# Reshaping a nanobody against a MarR family regulator

The target was a MarR family transcriptional regulator from Ignatzschineriaceae, a member of a well-known family of bacterial DNA-binding proteins. The site was largely helical, with some loop residues, and mixed charged side chains with hydrophobic patches.

Target sequence: MLLIGRLINCTILISDELEKLYATHHINRGEFDVLATLRRGGKPYELTPTELFSTLMITSGTMTNRLQQLKKKGLITRIANPQDARSLKVVLSPKGLAVIDQLIYQHVALEKTLYQLIPQETQRALEANLGDWLQGLRERNI

Starting nanobody (VHH): QVQLVESGGGLVQAGGSLRLSCAASGSDLSLYYSGWYRQAPGKQRELVAAINWYENIKYADSVKGRFTLSRDNAKNTVYLQMNSLKPEDTAVYYCNVIDGKSYWGQGTQVTVSS

Here is the predicted structure of the unmutated complex.
């Protein structure tokens, strides 16, 4: 059947478009995910590294690398954690906030162009059917 | 202000089942990370199961295949179905939500007798 192949190819094509967008701001998907996570939490746009890698469901080693790169790019800073002197909170810098706000706007616009490739009725049906499939996969612990 | 109300703990014999519930207010669980941690006496708090806004679910290796996490977005509630319970599962279970910071429930005791 072509179903699995089509799902994989849609994922690849969509991911390629998103990576092109992230690259215009000199970041990758993993770095975007960190910035977006901090932004979504609202002011003051801060989380501990543990909260970040838990939320993103990645290893602490992967998170450490992403944070090092984002700090080097001036998009985040570290501040004291009053609840744990051994750890520092990660916070969006003013530059980081400006970058992620622009990227979120562009991300929404790109998604809209991708959705418009198929009729709205088809979009709703696909969302529902993918939801059912995801539930089935979870029930098998996949 | 985020509030978490846990329920469903109790005493159960080995091999039995329990279902934990965590009802949230002040946070939309469909948009954030939520899940369950546990802490046995003398041990560190450890992850049991969690779900994020992408709908990715992660389980601790020790519970995989026995525990099932689910989320009901309409009720803003996250559930932990615990099957094939073992004495090693005895702990206080805590609901956690990360919405701008970590929020924790007060904990619910699960005791599995042999």

Residues are numbered sequentially along each chain, not by an antibody scheme. All structures and outcomes were computed, with each substitution's effect inferred from a modelled interface rather than measured.

At the start, the binder's CDR1 met the target's R40 and S54–M57 stretch, CDR2 reached that stretch and the target's R138, and CDR3 lay against the target's E51. Each mutant was built from, and compared with, the best design so far, called the template.

## CDR3 beside the target's E51

The first substitution was S102T, at a binder serine that hydrogen-bonded to the target's E51 through both backbone and side chain. With the template as the baseline, S102T raised predicted affinity. Threonine kept the same bonds, so the contacts did not explain the gain, though its branched side chain may have steadied the hydroxyl. This mutant became the template.

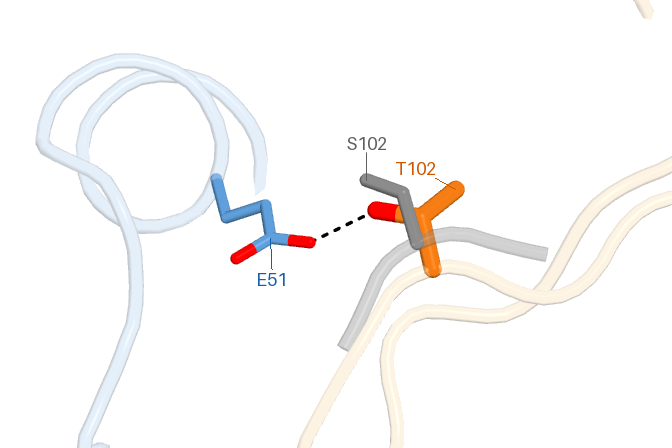
S102T beside the target's E51, with the old side chain in gray, the new one in orange and target residues in blue. The close-ups each come from a single predicted structure, whose polar contacts are dashed; the text follows the consensus of the predictions, so the two can differ.

K101R changed a binder lysine that only grazed the target's L47 and E51. The computed binding outlook was neutral. Arginine stayed just as peripheral, suggesting that the shape of this positive side chain mattered little. The template kept lysine.

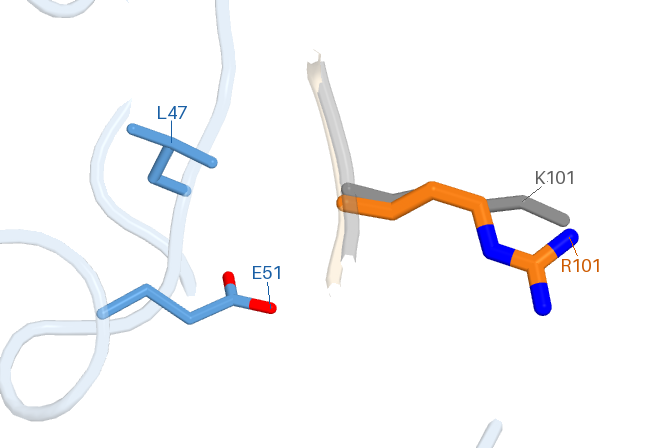
K101R near the target's L47 and E51.

## The loops along the target's E51–M57 stretch

One mutant combined Y33D, I98V and G100S. The binder's Y33 had rested against the target's S54, T55 and M57, I98 had leaned on the target's E51, and G100 had skimmed the target's G41, E46 and L47. The set amounted to a large downgrade in predicted binding and was dropped. No reliable binding arrangement emerged. Trading an aromatic ring for a short, charged aspartate was a plausible cause, but the substitutions could not be separated.

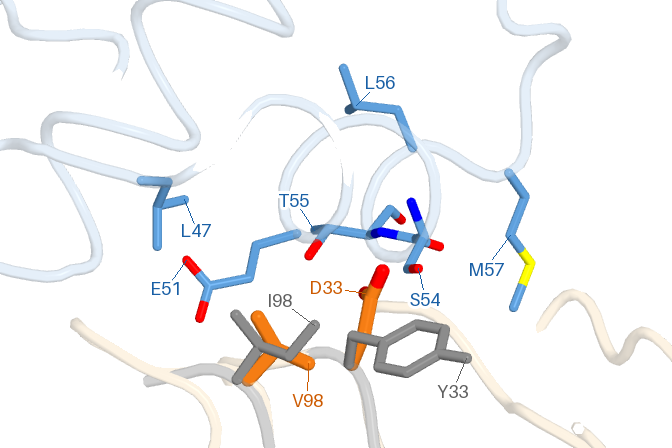
Y33D and I98V, overlaid on the template's pose, with the target's L47, E51 and S54–M57.

Y33P changed the same binder tyrosine alone, replacing the ring that covered the target's S54, T55 and M57. This mutant showed sharply reduced binding in the model, and its position on the target became uncertain. Proline offers little reach and restricts the backbone, so lost packing, a distorted CDR1 or both may have been responsible. Tyrosine stayed.

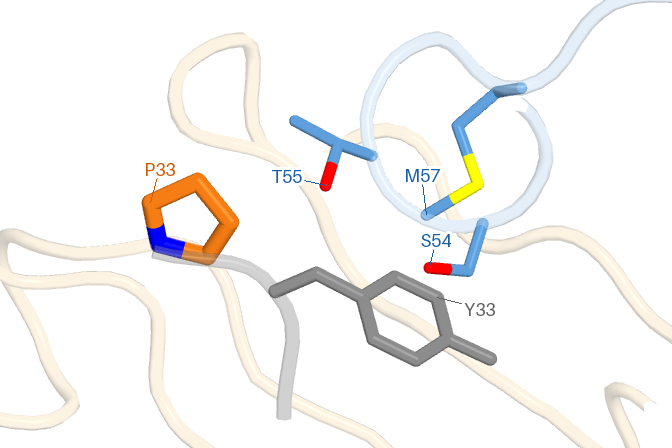
Y33P with the target's S54, T55 and M57.

T102W replaced the binder threonine that hydrogen-bonded to the target's E51. It lowered predicted affinity greatly, leaving no trustworthy pose. Tryptophan lacks the hydroxyl shared by serine and threonine, and its bulk probably crowded a position suited to small polar residues. Threonine was retained.

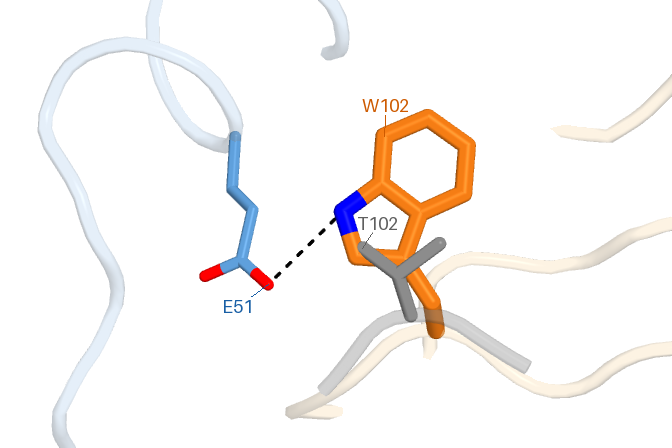
T102W beside the target's E51.

## Position 53 and the target's R40

W53F altered a binder tryptophan in CDR2 that had contacted the target's T55 and L56 at the start but lay against the target's R40 in the current template. When it was introduced, the predicted verdict for binding was improvement. Phenylalanine kept the R40 contact, while the binder's neighboring Y54 gained packing and a hydrogen bond with the target's D33. The smaller ring may have let the loop settle closer, showing how a substitution can act through a neighbor. This mutant became the template.

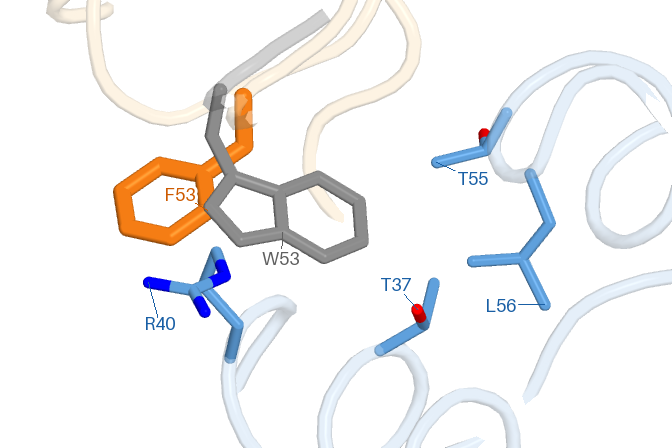
W53F among the target's T37, R40, T55 and L56.

## The rim near the target's L47 and R138

K101R was tried on this template too, where the binder's lysine still made only glancing contact with the target's L47 and E51. Against that baseline, predicted affinity stayed about level. Arginine again remained at the margin, consistent with an exposed position, and was not adopted.

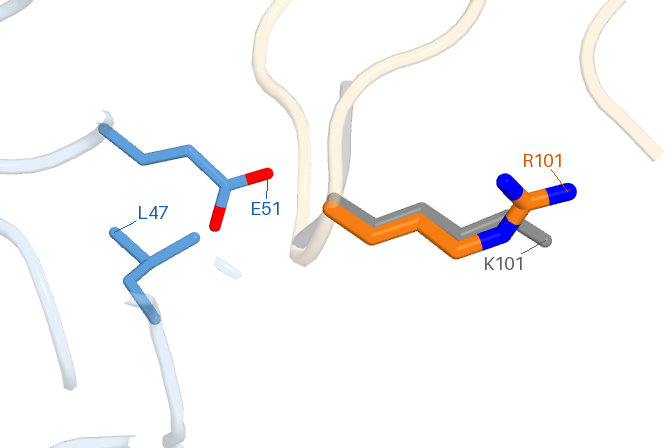
K101R alongside the target's L47 and E51.

I57W, I98V and G100E came together. The binder's I57 had lain against the target's R138 and I98 against the target's E51, while G100 had brushed the target's G41, E46 and L47. The computed outlook for binding was negative, so the template stood.

Yet the contacts spread. W57 met the target's L137, R138 and I142, V98 met its L47 and E51, and E100 met its G41. Elsewhere, the binder's Y59 hydrogen-bonded to the backbone of the target's R138, T68 touched the target's E139, and E55 touched the target's L134. However, the binder's E55 lost its backbone hydrogen bond to R138. That loss, or a glutamate placed near the target's acidic E46, may have outweighed the additions.

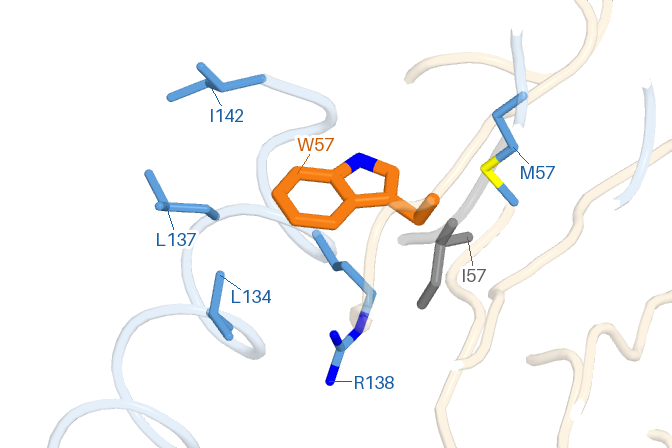
I57W with the target's M57, L134, L137, R138 and I142.

## CDR2 against the target's T55 and M57

N52H replaced a binder asparagine that hydrogen-bonded to the backbone of the target's T55 and nestled against its M57. This was a steep downgrade in predicted binding, and the model could no longer place the nanobody with confidence. Histidine can form hydrogen bonds, but its larger ring probably could not reproduce the geometry of the compact amide. Asparagine stayed.

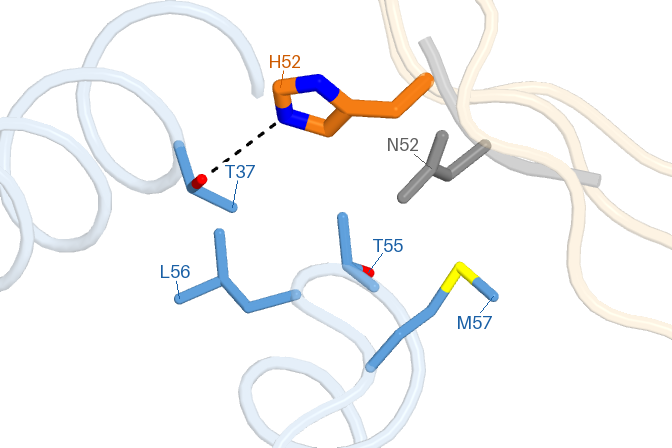
N52H with the target's T37, T55, L56 and M57.

I51T changed a binder isoleucine that had only slight contact with the target's M57. The mutant showed far weaker predicted binding, had no dependable pose and was discarded. So faint a contact did not explain the result. This isoleucine usually faces the nanobody's core, and a smaller, polar residue may have loosened the support for CDR2.

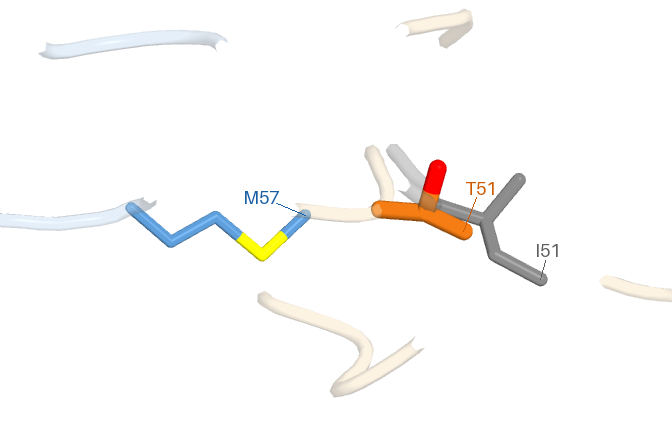
I51T, superimposed on the template's pose, near the target's M57.

## Contacts across the three loops

The next mutant carried Y32E, E55Q and I98N. The binder's Y32 had lain along the target's R40 and hydrogen-bonded to its backbone, E55 had bonded through its own backbone to the target's R138, and I98 had contacted the target's E51. Together they cut predicted affinity severely and were set aside. No convincing complex formed in the model. Losing aromatic and aliphatic packing at once may have been too costly, even with a new negative charge near R40.

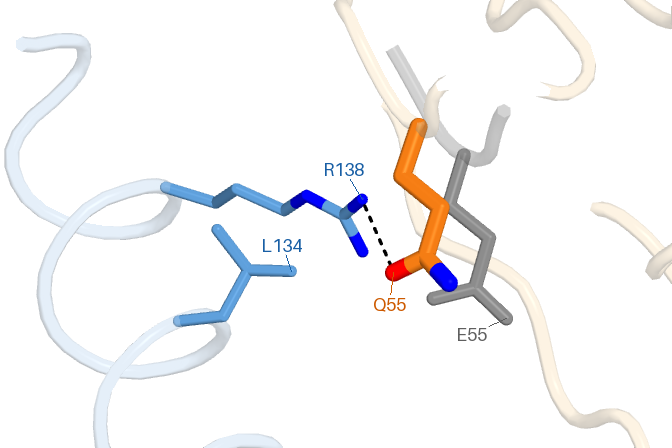
E55Q near the target's L134 and R138.

Y33K, E55D and I98H changed the binder residues that met, respectively, the target's S54–M57 patch, R138 and E51. The predicted verdict was heavy impairment, with no settled docking position, and the template was kept. This agreed with the other mutants lacking Y33, although the accompanying substitutions could also have contributed.

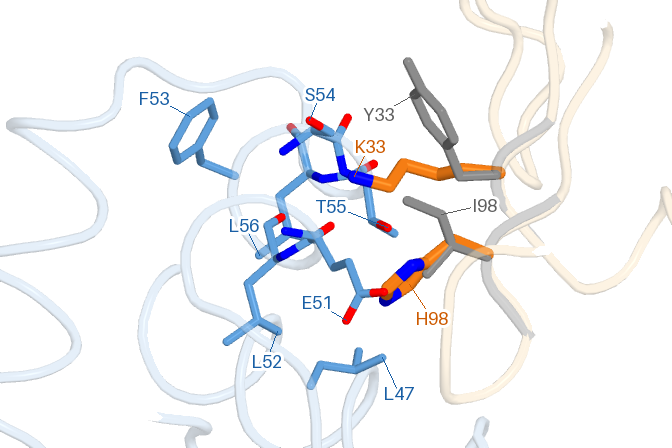
Y33K and I98H, overlaid on the template's pose, with the target's L47 and E51–L56.

N52I, I57L and I98P altered the binder's contacts with the target's T55 and M57, R138, and E51, in that order. Relative to the template, computed affinity fell a long way, and the pose was unresolved. Isoleucine could not supply the asparagine's side-chain hydrogen bonding, and proline might have bent CDR3, but neither effect was isolated. None was carried forward.

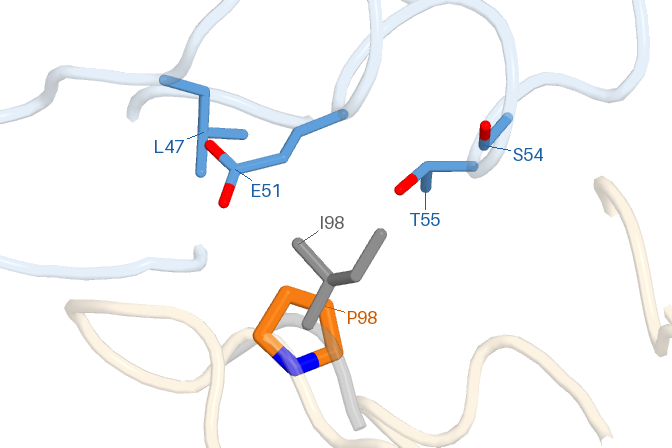
N52I, I57L and I98P's position 98 substitution, overlaid on the template's pose, with the target's L47, E51, S54 and T55.

Y32K, Y54V and T102L replaced binder residues that hydrogen-bonded to the target's R40, D33 and E51, respectively. The modelled binding outlook was strongly negative, and no credible pose remained. Each substitution removed a hydroxyl, and lysine also brought positive charge toward R40, so several explanations were possible. The template was unchanged.

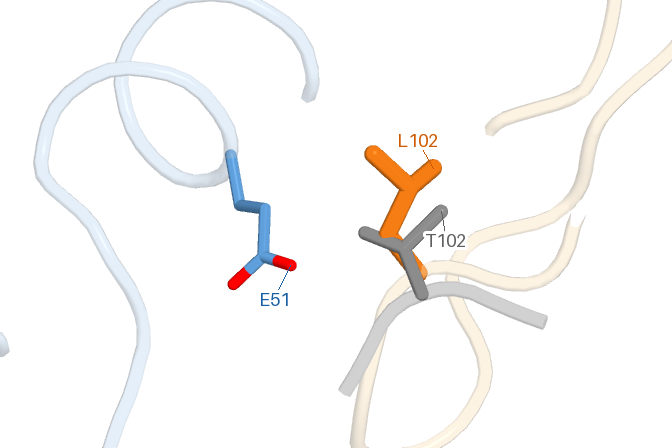
T102L beside the target's E51.

## Positions in and around CDR2

A50D, I51V and F53Y formed another mutant. The binder's A50 and I51 had lightly touched the target's M57, while F53 had rested on the target's R40. The combination was a major downgrade in expected binding, lacked a well-defined pose and was not kept. Aspartate near the hydrophobic methionine was one possible cause, though less core packing at position 51 or the added hydroxyl at 53 could also have mattered.

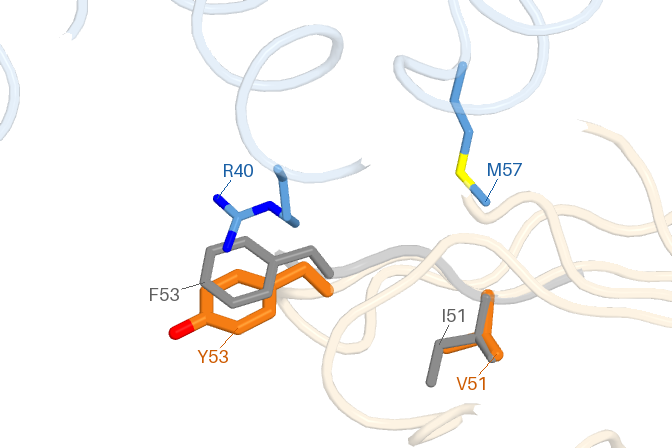
F53Y and I51V, superimposed on the template's pose, with the target's R40 and M57.

S34T, N56L and D99A were introduced together. The binder's S34 had no consistent target contact, N56 had grazed the target's M57 and R138, and D99 had skimmed the target's G41. This mutant showed improved predicted binding and became the template. The new residues stayed equally peripheral, but the binder's F53 added packing against the target's T55 and L56, and the binder's Y54 gained a hydrogen bond to the target's R29. The set may have adjusted how CDR2 sat, though no single substitution could be credited.

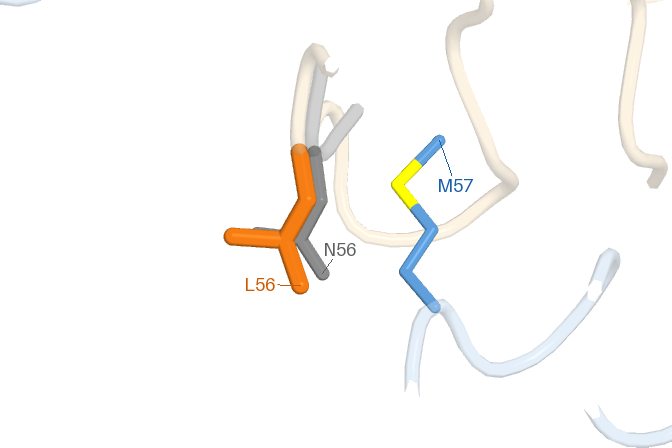
N56L near the target's M57.

L56F enlarged the binder leucine lying at the edge of the target's M57 and R138. It left predicted affinity essentially unchanged. Phenylalanine only brushed M57, suggesting that the extra hydrophobic surface found little to cover. The template kept leucine.

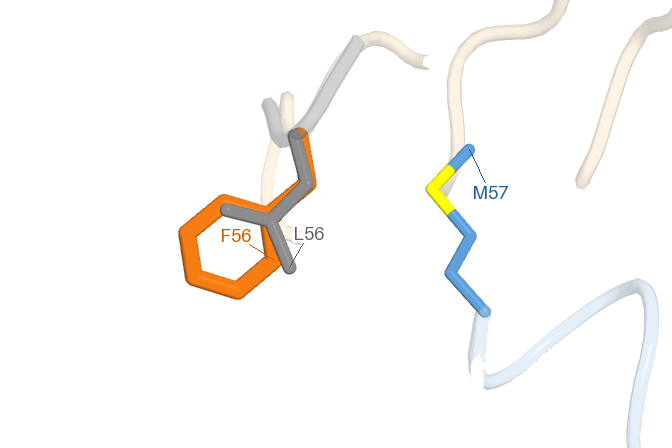
The binder's L56F near the target's M57.

## The resulting interface

The best design carried S34T, W53F, N56L, D99A and S102T. Its predicted binding was far better than that of the starting nanobody, and its interface was modelled with confidence.

Final sequence: QVQLVESGGGLVQAGGSLRLSCAASGSDLSLYYTGWYRQAPGKQRELVAAINFYELIKYADSVKGRFTLSRDNAKNTVYLQMNSLKPEDTAVYYCNVIAGKTYWGQGTQVTVSS

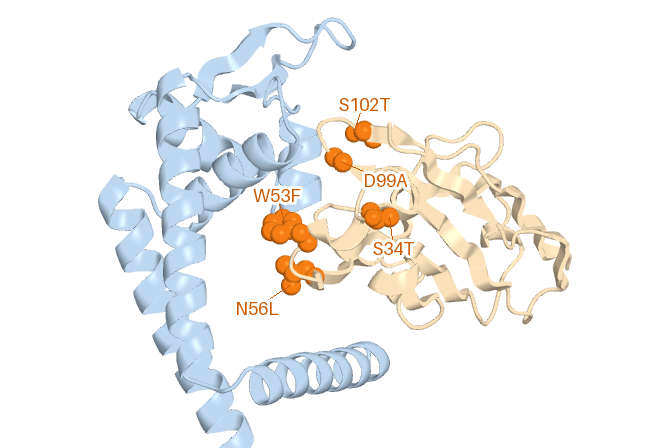
The whole final complex, with the target in pale blue, the binder in pale orange and side chains that differ from the start as orange spheres.

The predictions favored an aromatic-rich surface held by well-placed hydrogen bonds. On the binder, Y32 and F53 met the target's R40, Y33 covered the target's S54, T55 and M57, and Y54 bonded to the target's R29 and D33. Phenylalanine was preferred to tryptophan at binder position 53. The target's T55 backbone suited the compact amide of the binder's N52, and the target's E51 suited a small hydroxyl residue at binder position 102, preferably threonine. The binder's E55, I57, K58 and I98 completed the interface, but were never tested individually.

The predictions argued against added bulk at binder positions 52 and 102, proline in place of Y33, and a polar residue in place of I51. Mutants that put charges at binder positions 32, 33 or 50 also fared badly, though always alongside other substitutions. Larger side chains at binder positions 56 and 101 offered no clear predicted benefit, and a broader contact area did not by itself mean better predicted binding.